The binder covered a helical surface near the N-terminus of Naa20, the catalytic subunit of the eukaryotic N-terminal acetyltransferase B complex. There a phenylalanine, an isoleucine and several leucines lay among polar serines and asparagines.

Target sequence: MTDTRKFKATDLFSFNNINLDPLTETFNISFYLSYLNKWPSLCVVQESDLSDPTLMGYIMGKSEGTGKEWHTHVTAITVAPNSRRLGLARTMMDYLETVGNSENAFFVDLFVRASNALAIDFYKGLGYSVYRRVIGYYSNPHGKDEDSFDMRKPLSRDVNRESIRENGENFKCSPADVSF

Starting minibinder, 76 residues: MIEVKKYTKGNQALYEASLDGITLVLFAKRNPKTGEYNYQIGDLKEPEDMDEELKKRLKDILKELFEEIKKELENQ

A model of the two together, with the target as the first chain:
Amino acid sequence: MTDTRKFKATDLFSFNNINLDPLTETFNISFYLSYLNKWPSLCVVQESDLSDPTLMGYIMGKSEGTGKEWHTHVTAITVAPNSRRLGLARTMMDYLETVGNSENAFFVDLFVRASNALAIDFYKGLGYSVYRRVIGYYSNPHGKDEDSFDMRKPLSRDVNRESIRENGENFKCSPADVSF
Amino acid sequence: MIEVKKYTKGNQALYEASLDGITLVLFAKRNPKTGEYNYQIGDLKEPEDMDEELKKRLKDILKELFEEIKKELENQ
């Protein structure tokens, strides 16, 4: 029995409790609503098992590409500050990967700041590996742009592990090169 | 027939307004210190095969309803 359920529009009420910085900017609901419209099965929340449930985290993903580039992308994953445990993030990633397999996706991918060693180690522990370094992927209005790592995990359809590569951090590309 | 579902939590309100298979959302957040509202509108549901001009006209109708809702919220 899992506390996972589909993300719904009223979950936006709880967003300040889930790890968006309420002190710096308002979030754009069109981003979230478009995902609920297009990829409802890839947008789920973790909810407490209490009589008055509290949102503990969410994951939002999309499916895109064709052929062997048909894949599931993790667009956002967040655990609420009061619920920050690696177990919740793992649970949501496992759920998204299960949906990806059911949709016959070839791999799952995500972007992470190259400087975020903790997150990189977390994803490596889930079976993700660096596929390429994307130069200047993250804009910083008060400093230098930051690179991302494009990390991938092959799904069951990719029996020969064609979607990943060794030493992927040595393969540099621009943000324009990551479109599908 | 326009169907509206209203949800509230604290200083926040969310309206799902539907017409002919299109659903728009109005999200309203009141700043408790100033009483001012911040509004956002988003697309929640639309038919894939609907004529684009008809779609726009239906969304414009729903957005006009949202303007009336904003007036009501600001007069409370």

The binder met this surface with its strands. Its Tyr7, Lys9, Gln12, Leu14 and Phe27 gathered around target Phe13, while its Gln40, Val25 and Leu44 rested on target Ile29, Leu33 and Leu36, respectively. Each candidate carried mutations to the incumbent, the best binder so far, and was compared with it. All structures and binding effects described here were computed, and none was measured.

## Candidate 1

Lysine 9 was mutated to valine and lysine 45 to serine. Lys9 had lain against target Phe13, and Lys45 had grazed Asn37. The predicted verdict was a greatly impaired binder. No reliable pose emerged, but valine may have been too short to cover the phenyl ring as lysine's methylene chain had.

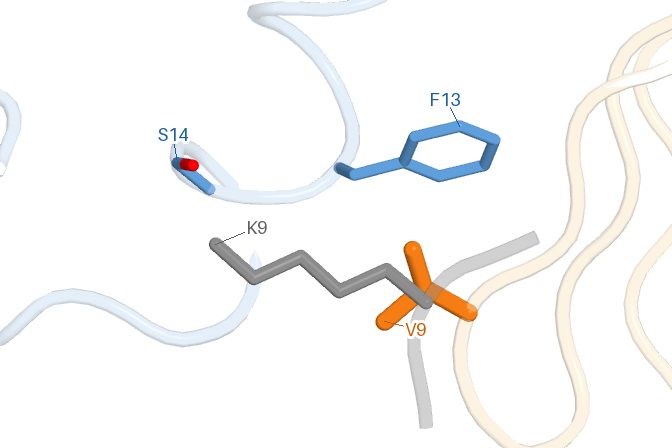
Lysine 9 to valine beside target Phe13 and Ser14, with the old side chain gray, the new one orange and target residues blue. The close-ups each come from a single predicted structure, whose polar contacts are dashed; the text follows the consensus of the predictions, so the two can differ.

## Candidate 2

This candidate changed glutamine 40 to valine, glycine 42 to glutamine and lysine 45 to threonine. Gln40 had rested on target Ile29 and hydrogen-bonded to the target backbone at Phe27 and Ile29. Gly42 had skimmed target Ile29, Ser30 and Leu33, and Lys45 had skimmed Asn37. The modelled grip loosened, leaving the pose uncertain. Valine's inability to form side-chain hydrogen bonds was one plausible cause.

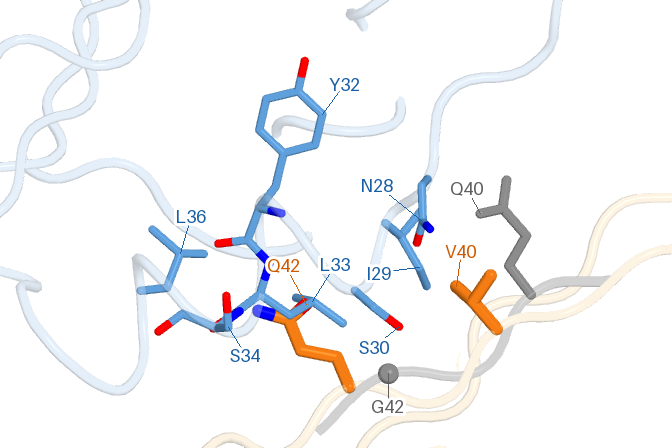
Glutamine 40 to valine and glycine 42 to glutamine, laid onto the earlier pose near target Ile29, Ser30 and Leu33.

## Candidate 3

Glutamine 40 to arginine and lysine 45 to leucine replaced a partner of the target backbone and a loose neighbor of target Asn37. Their predicted effect was to weaken binding. The variant could not be placed with confidence, though arginine, longer and charged, may have been a poor geometric substitute for the amide.

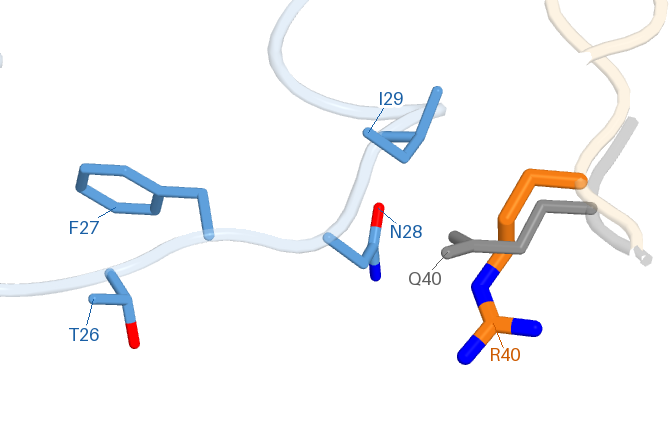
Glutamine 40 to arginine beside target Phe27, Asn28 and Ile29.

## Candidate 4

Glutamine 12 to histidine came with glutamine 40 to serine. Both glutamines had bonded to the target backbone, Gln12 at Phe13, against which it also lay. Computed binding went down, and no dependable structure resulted. Serine, although polar, perhaps lacked the reach to take over at position 40.

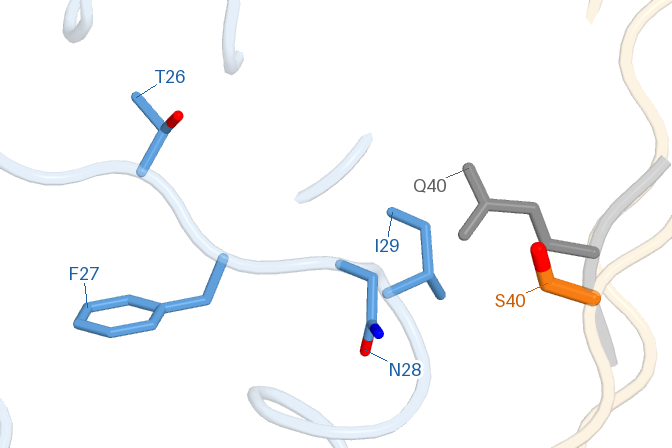
Glutamine 40 to serine beside target Phe27, Asn28 and Ile29.

## Candidate 5

Leucine 14 was changed to alanine and aspartate 43 to glycine. Leu14 had nestled against target Ala9 and Phe13, while Asp43 had brushed Leu33 and Ser34. In the prediction, the pair seemed to hurt binding badly. The pose was unresolved, but alanine may have left a hollow beside target Phe13, and glycine may have slackened its strand.

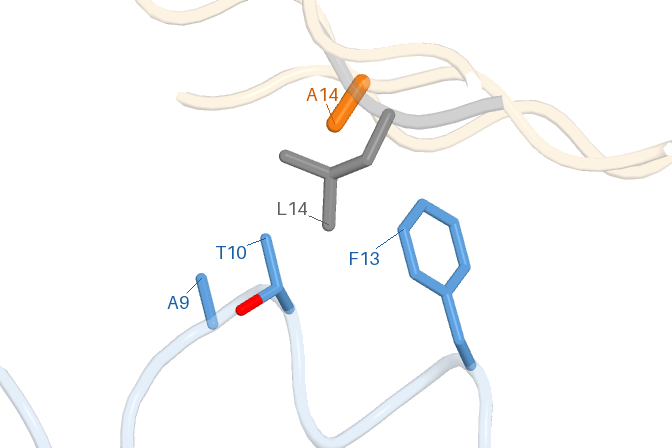
Leucine 14 to alanine, laid onto the earlier pose near target Ala9, Thr10 and Phe13.

## Candidate 6

Leucine 14 to tyrosine altered the same contact with target Ala9 and Phe13. It came with isoleucine 41 to threonine, at a residue whose backbone had bonded to target Ser30. The computed verdict was a severely impaired binder, without a trustworthy pose. A larger, hydroxyl-bearing ring possibly fitted poorly where leucine had sat, although threonine could also have contributed.

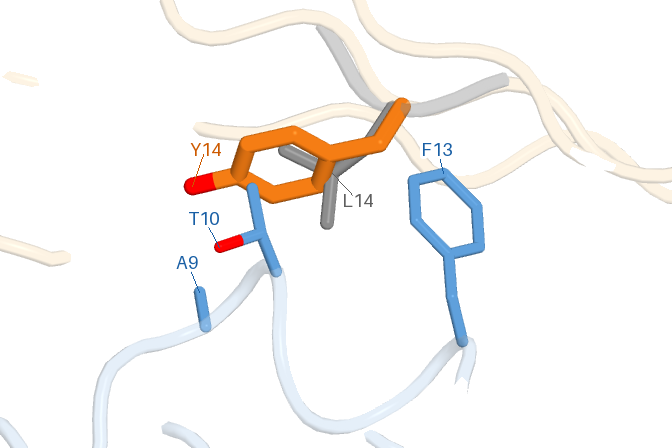
Leucine 14 to tyrosine beside target Ala9, Thr10 and Phe13.

## Candidate 7

The mutations were asparagine 38 to glutamine, aspartate 43 to asparagine and lysine 45 to arginine. Asn38 had made no lasting contact, Asp43 had brushed target Leu33 and Ser34, and Lys45 had grazed Asn37. The predicted grip tightened, and this candidate became the incumbent. The new residues touched the target as little as the old, and binder Ile41 lost its bond to target Ser30, so the contacts did not explain the gain.

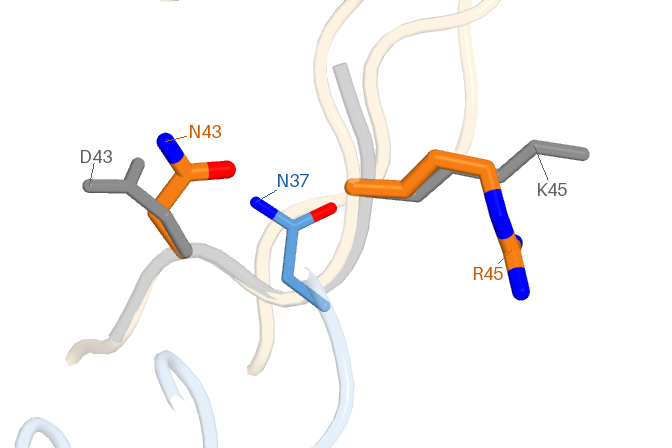
Aspartate 43 to asparagine and lysine 45 to arginine near target Asn37.

## Candidate 8

Glutamine 38 to histidine was paired with glutamate 46 to aspartate. Gln38 had no steady partner, and Glu46, in a loop, had only just reached target Asn37. The modelled effect was to strengthen binding, and both mutations were carried forward. His38 remained unengaged, but the backbone of Asp46 hydrogen-bonded to target Asn37. The shorter side chain may have let the loop settle into place.

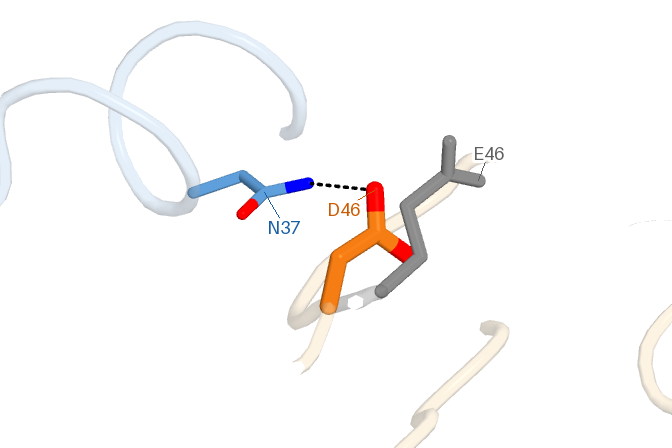
Glutamate 46 to aspartate near target Asn37.

## Candidate 9

Valine 25 was mutated to leucine and glutamine 40 to isoleucine. Val25 had leaned on target Leu33, and Gln40 had retained its packing and backbone bond at target Ile29. Predicted binding fell steeply, and no convincing pose was found. Removing the amide was again a likely cost, perhaps compounded by crowding at position 25.

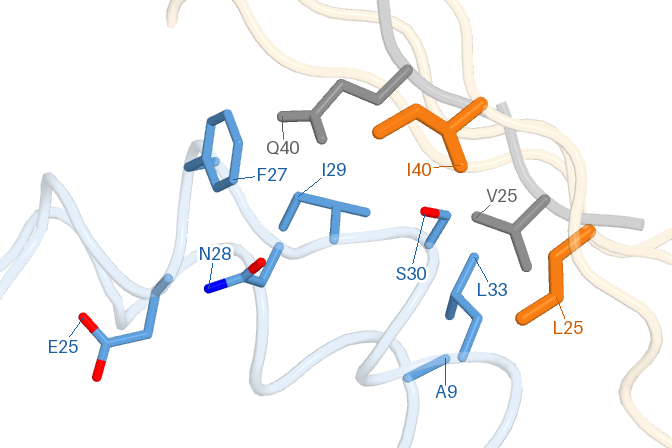
Glutamine 40 to isoleucine and valine 25 to leucine near target Phe27, Ile29 and Leu33.

## Candidate 10

Threonine 8 to leucine and arginine 45 to leucine replaced residues in glancing contact with target Phe13 and Asn37, respectively. Together they appeared to do great harm to computed binding. Both leucines made the same faint contacts, which left the loss unexplained. Every candidate that removed the positive charge at position 45 fared worse, though always alongside other mutations.

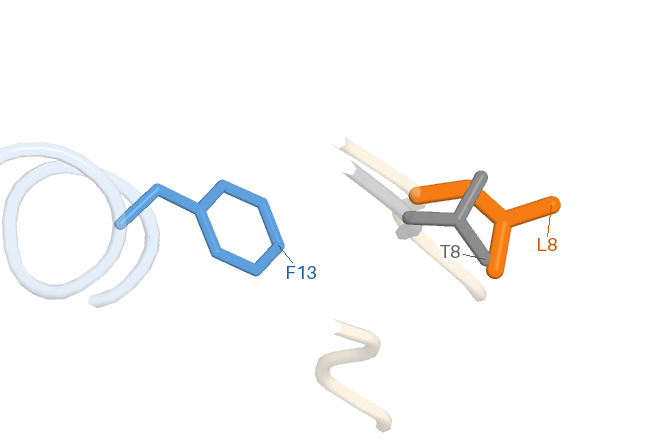
Threonine 8 to leucine near target Phe13.

## Candidate 11

Glutamine 12 was changed to methionine and leucine 65 to lysine. Gln12 had lain against target Phe13 and bonded to its backbone, whereas Leu65, in the binder's helix, had no stable contact. The predicted verdict was an improved binder, which became the incumbent. Met12 gave up the hydrogen bond but stayed against Phe13, and Lys65 found no partner. A flexible thioether plausibly suited the aromatic ring, though its share of the gain could not be separated from the lysine's.

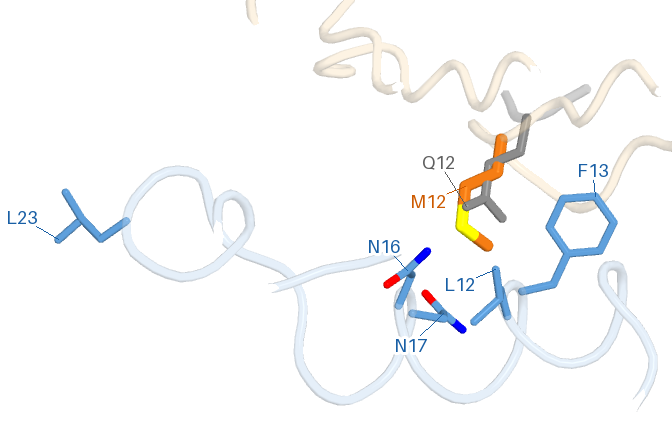
Glutamine 12 to methionine near target Leu12, Phe13 and Asn16.

## Candidate 12

This candidate combined tyrosine 7 to glutamate, methionine 12 to histidine and leucine 14 to valine. All three old residues had bordered target Phe13, with Tyr7 also on Thr10 and Leu14 on Ala9. The modelled grip loosened drastically, and the pose became unreliable. More polar or smaller side chains probably dismantled the hydrophobic enclosure of the ring.

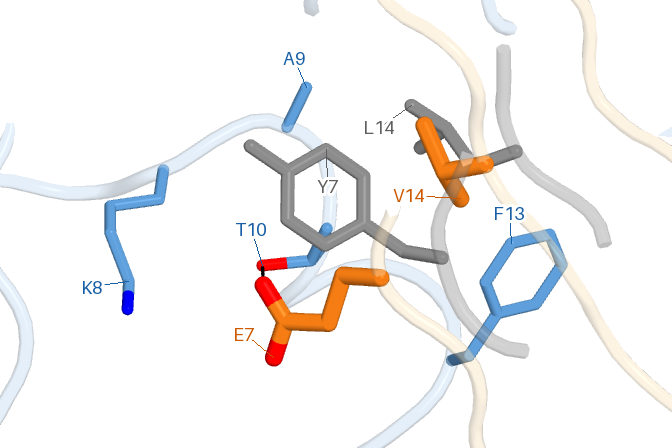
Leucine 14 to valine and tyrosine 7 to glutamate near target Ala9, Thr10 and Phe13.

## Candidate 13

Lysine 5 to arginine accompanied asparagine 43 to valine. Lys5 had no persistent contact, while the backbone of Asn43 had by now formed a hydrogen bond to target Asn37. The mutations left predicted binding about as it was, and the incumbent stayed. Arg5 engaged nothing steadily, and Val43 merely brushed target Leu33 and Ser34. Binder Ile41 regained its bond to target Ser30, perhaps offsetting the one lost.

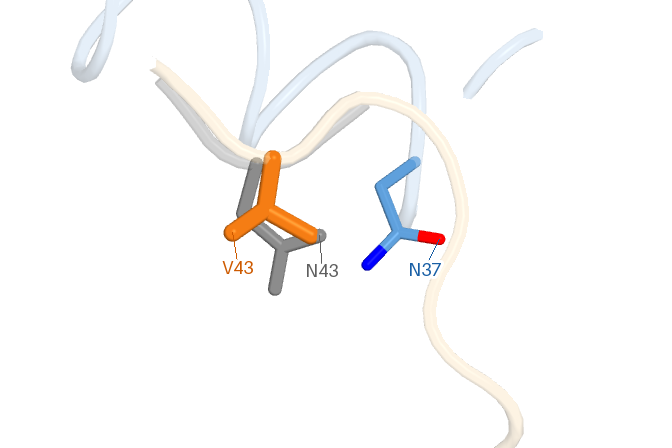
Asparagine 43 to valine near target Asn37.

## Candidate 14

Alanine 13 was mutated to valine and asparagine 43 to phenylalanine. Ala13 had grazed target Phe13, and Asn43 had bonded to Asn37. Computed binding declined. Val13 still only grazed Phe13, while Phe43 lost the bond and skimmed target Leu33, Ser34 and Asn37. The added ring apparently found too little packing to compensate.

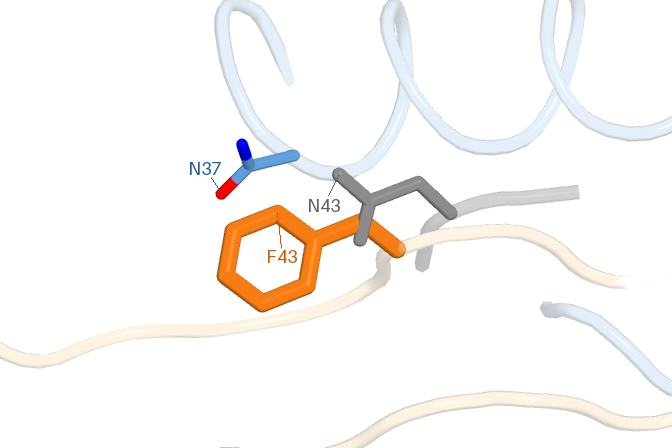
Asparagine 43 to phenylalanine near target Asn37.

## Candidate 15

Lysine 9 to arginine came with aspartate 46 to glutamate. Lys9 had lain along target Phe13, and the Asp46 backbone had bonded to Asn37. In the model, these mutations seemed to hurt binding severely. Arg9 kept the ring contact and added a hydrogen bond to target Ser14, but binder residues 43 and 46 both lost their bonds to Asn37. Read with candidate 8, this suggested that the loop favored aspartate, without clearing the arginine.

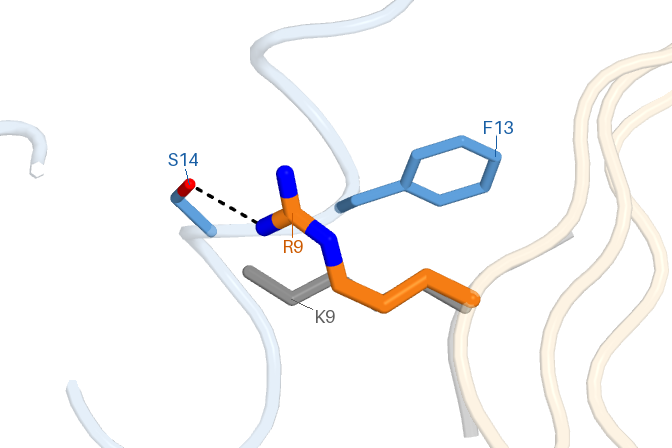
Lysine 9 to arginine beside target Phe13 and Ser14.

## Candidate 16

The mutations were methionine 12 to tryptophan, leucine 14 to tryptophan and lysine 29 to valine. Met12 had rested on target Phe13 and Leu14 on Ala9 and Phe13, while Lys29 had scarcely reached target Asn16 and Glu25. The predicted verdict was a greatly impaired binder.

The tryptophans kept the old contacts, Trp12 adding target Pro22 and Trp14 adding Ile29 and Leu33, and Val29 met target Pro22 and Leu23. However, binder Phe27 traded target Leu12 for target Phe27, Asn43 lost its bond to Asn37, and Leu44 left Leu36. The bulky rings may have levered the binder out of its seat.

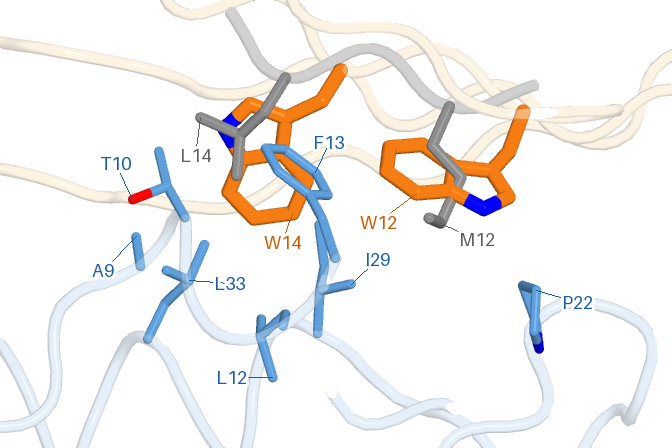
Leucine 14 to tryptophan and methionine 12 to tryptophan near target Phe13, Pro22, Ile29 and Leu33.

## The resulting design and the target's preferences

Candidate 11 was the best design, predicted to bind far better than the start. It carried Met12, His38, Asn43, Arg45, Asp46 and Lys65.

Final sequence: MIEVKKYTKGNMALYEASLDGITLVLFAKRNPKTGEYHYQIGNLRDPEDMDEELKKRLKDILKEKFEEIKKELENQ

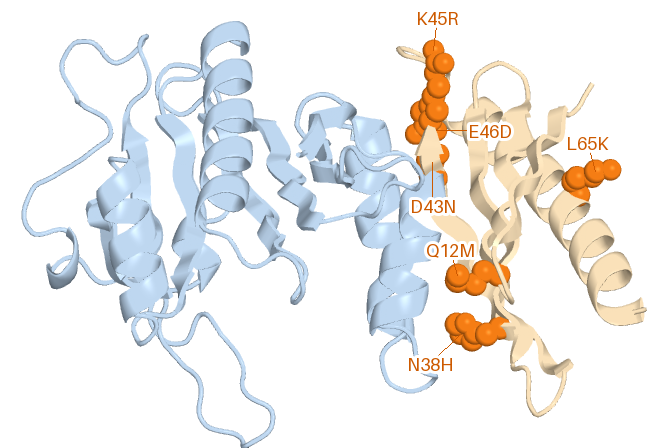
The final complex, with the target pale blue, the binder pale orange and side chains that differ from the start as orange spheres.

Because mutations always came in groups, each preference remained an inference. The predictions favored a close, largely nonpolar enclosure of target Phe13, built from aromatic binder residues at 7 and 27, lysine at 9, methionine at 12 and leucine at 14. They also favored glutamine at 40 to reach the target backbone at Ile29, with aliphatic Val25 and Leu44 retained against target Leu33 and Leu36. Near target Asn37, they favored aspartate at 46, bonding through its backbone, and a positive residue at 45, while 43 accepted asparagine or valine.

The predictions went against candidates that shrank or enlarged binder Leu14, replaced Gln40, removed the charge at 45, or put histidine at 12 or glutamate at 7. They also disfavored gaining new contacts at the expense of those with target Leu36 and Asn37.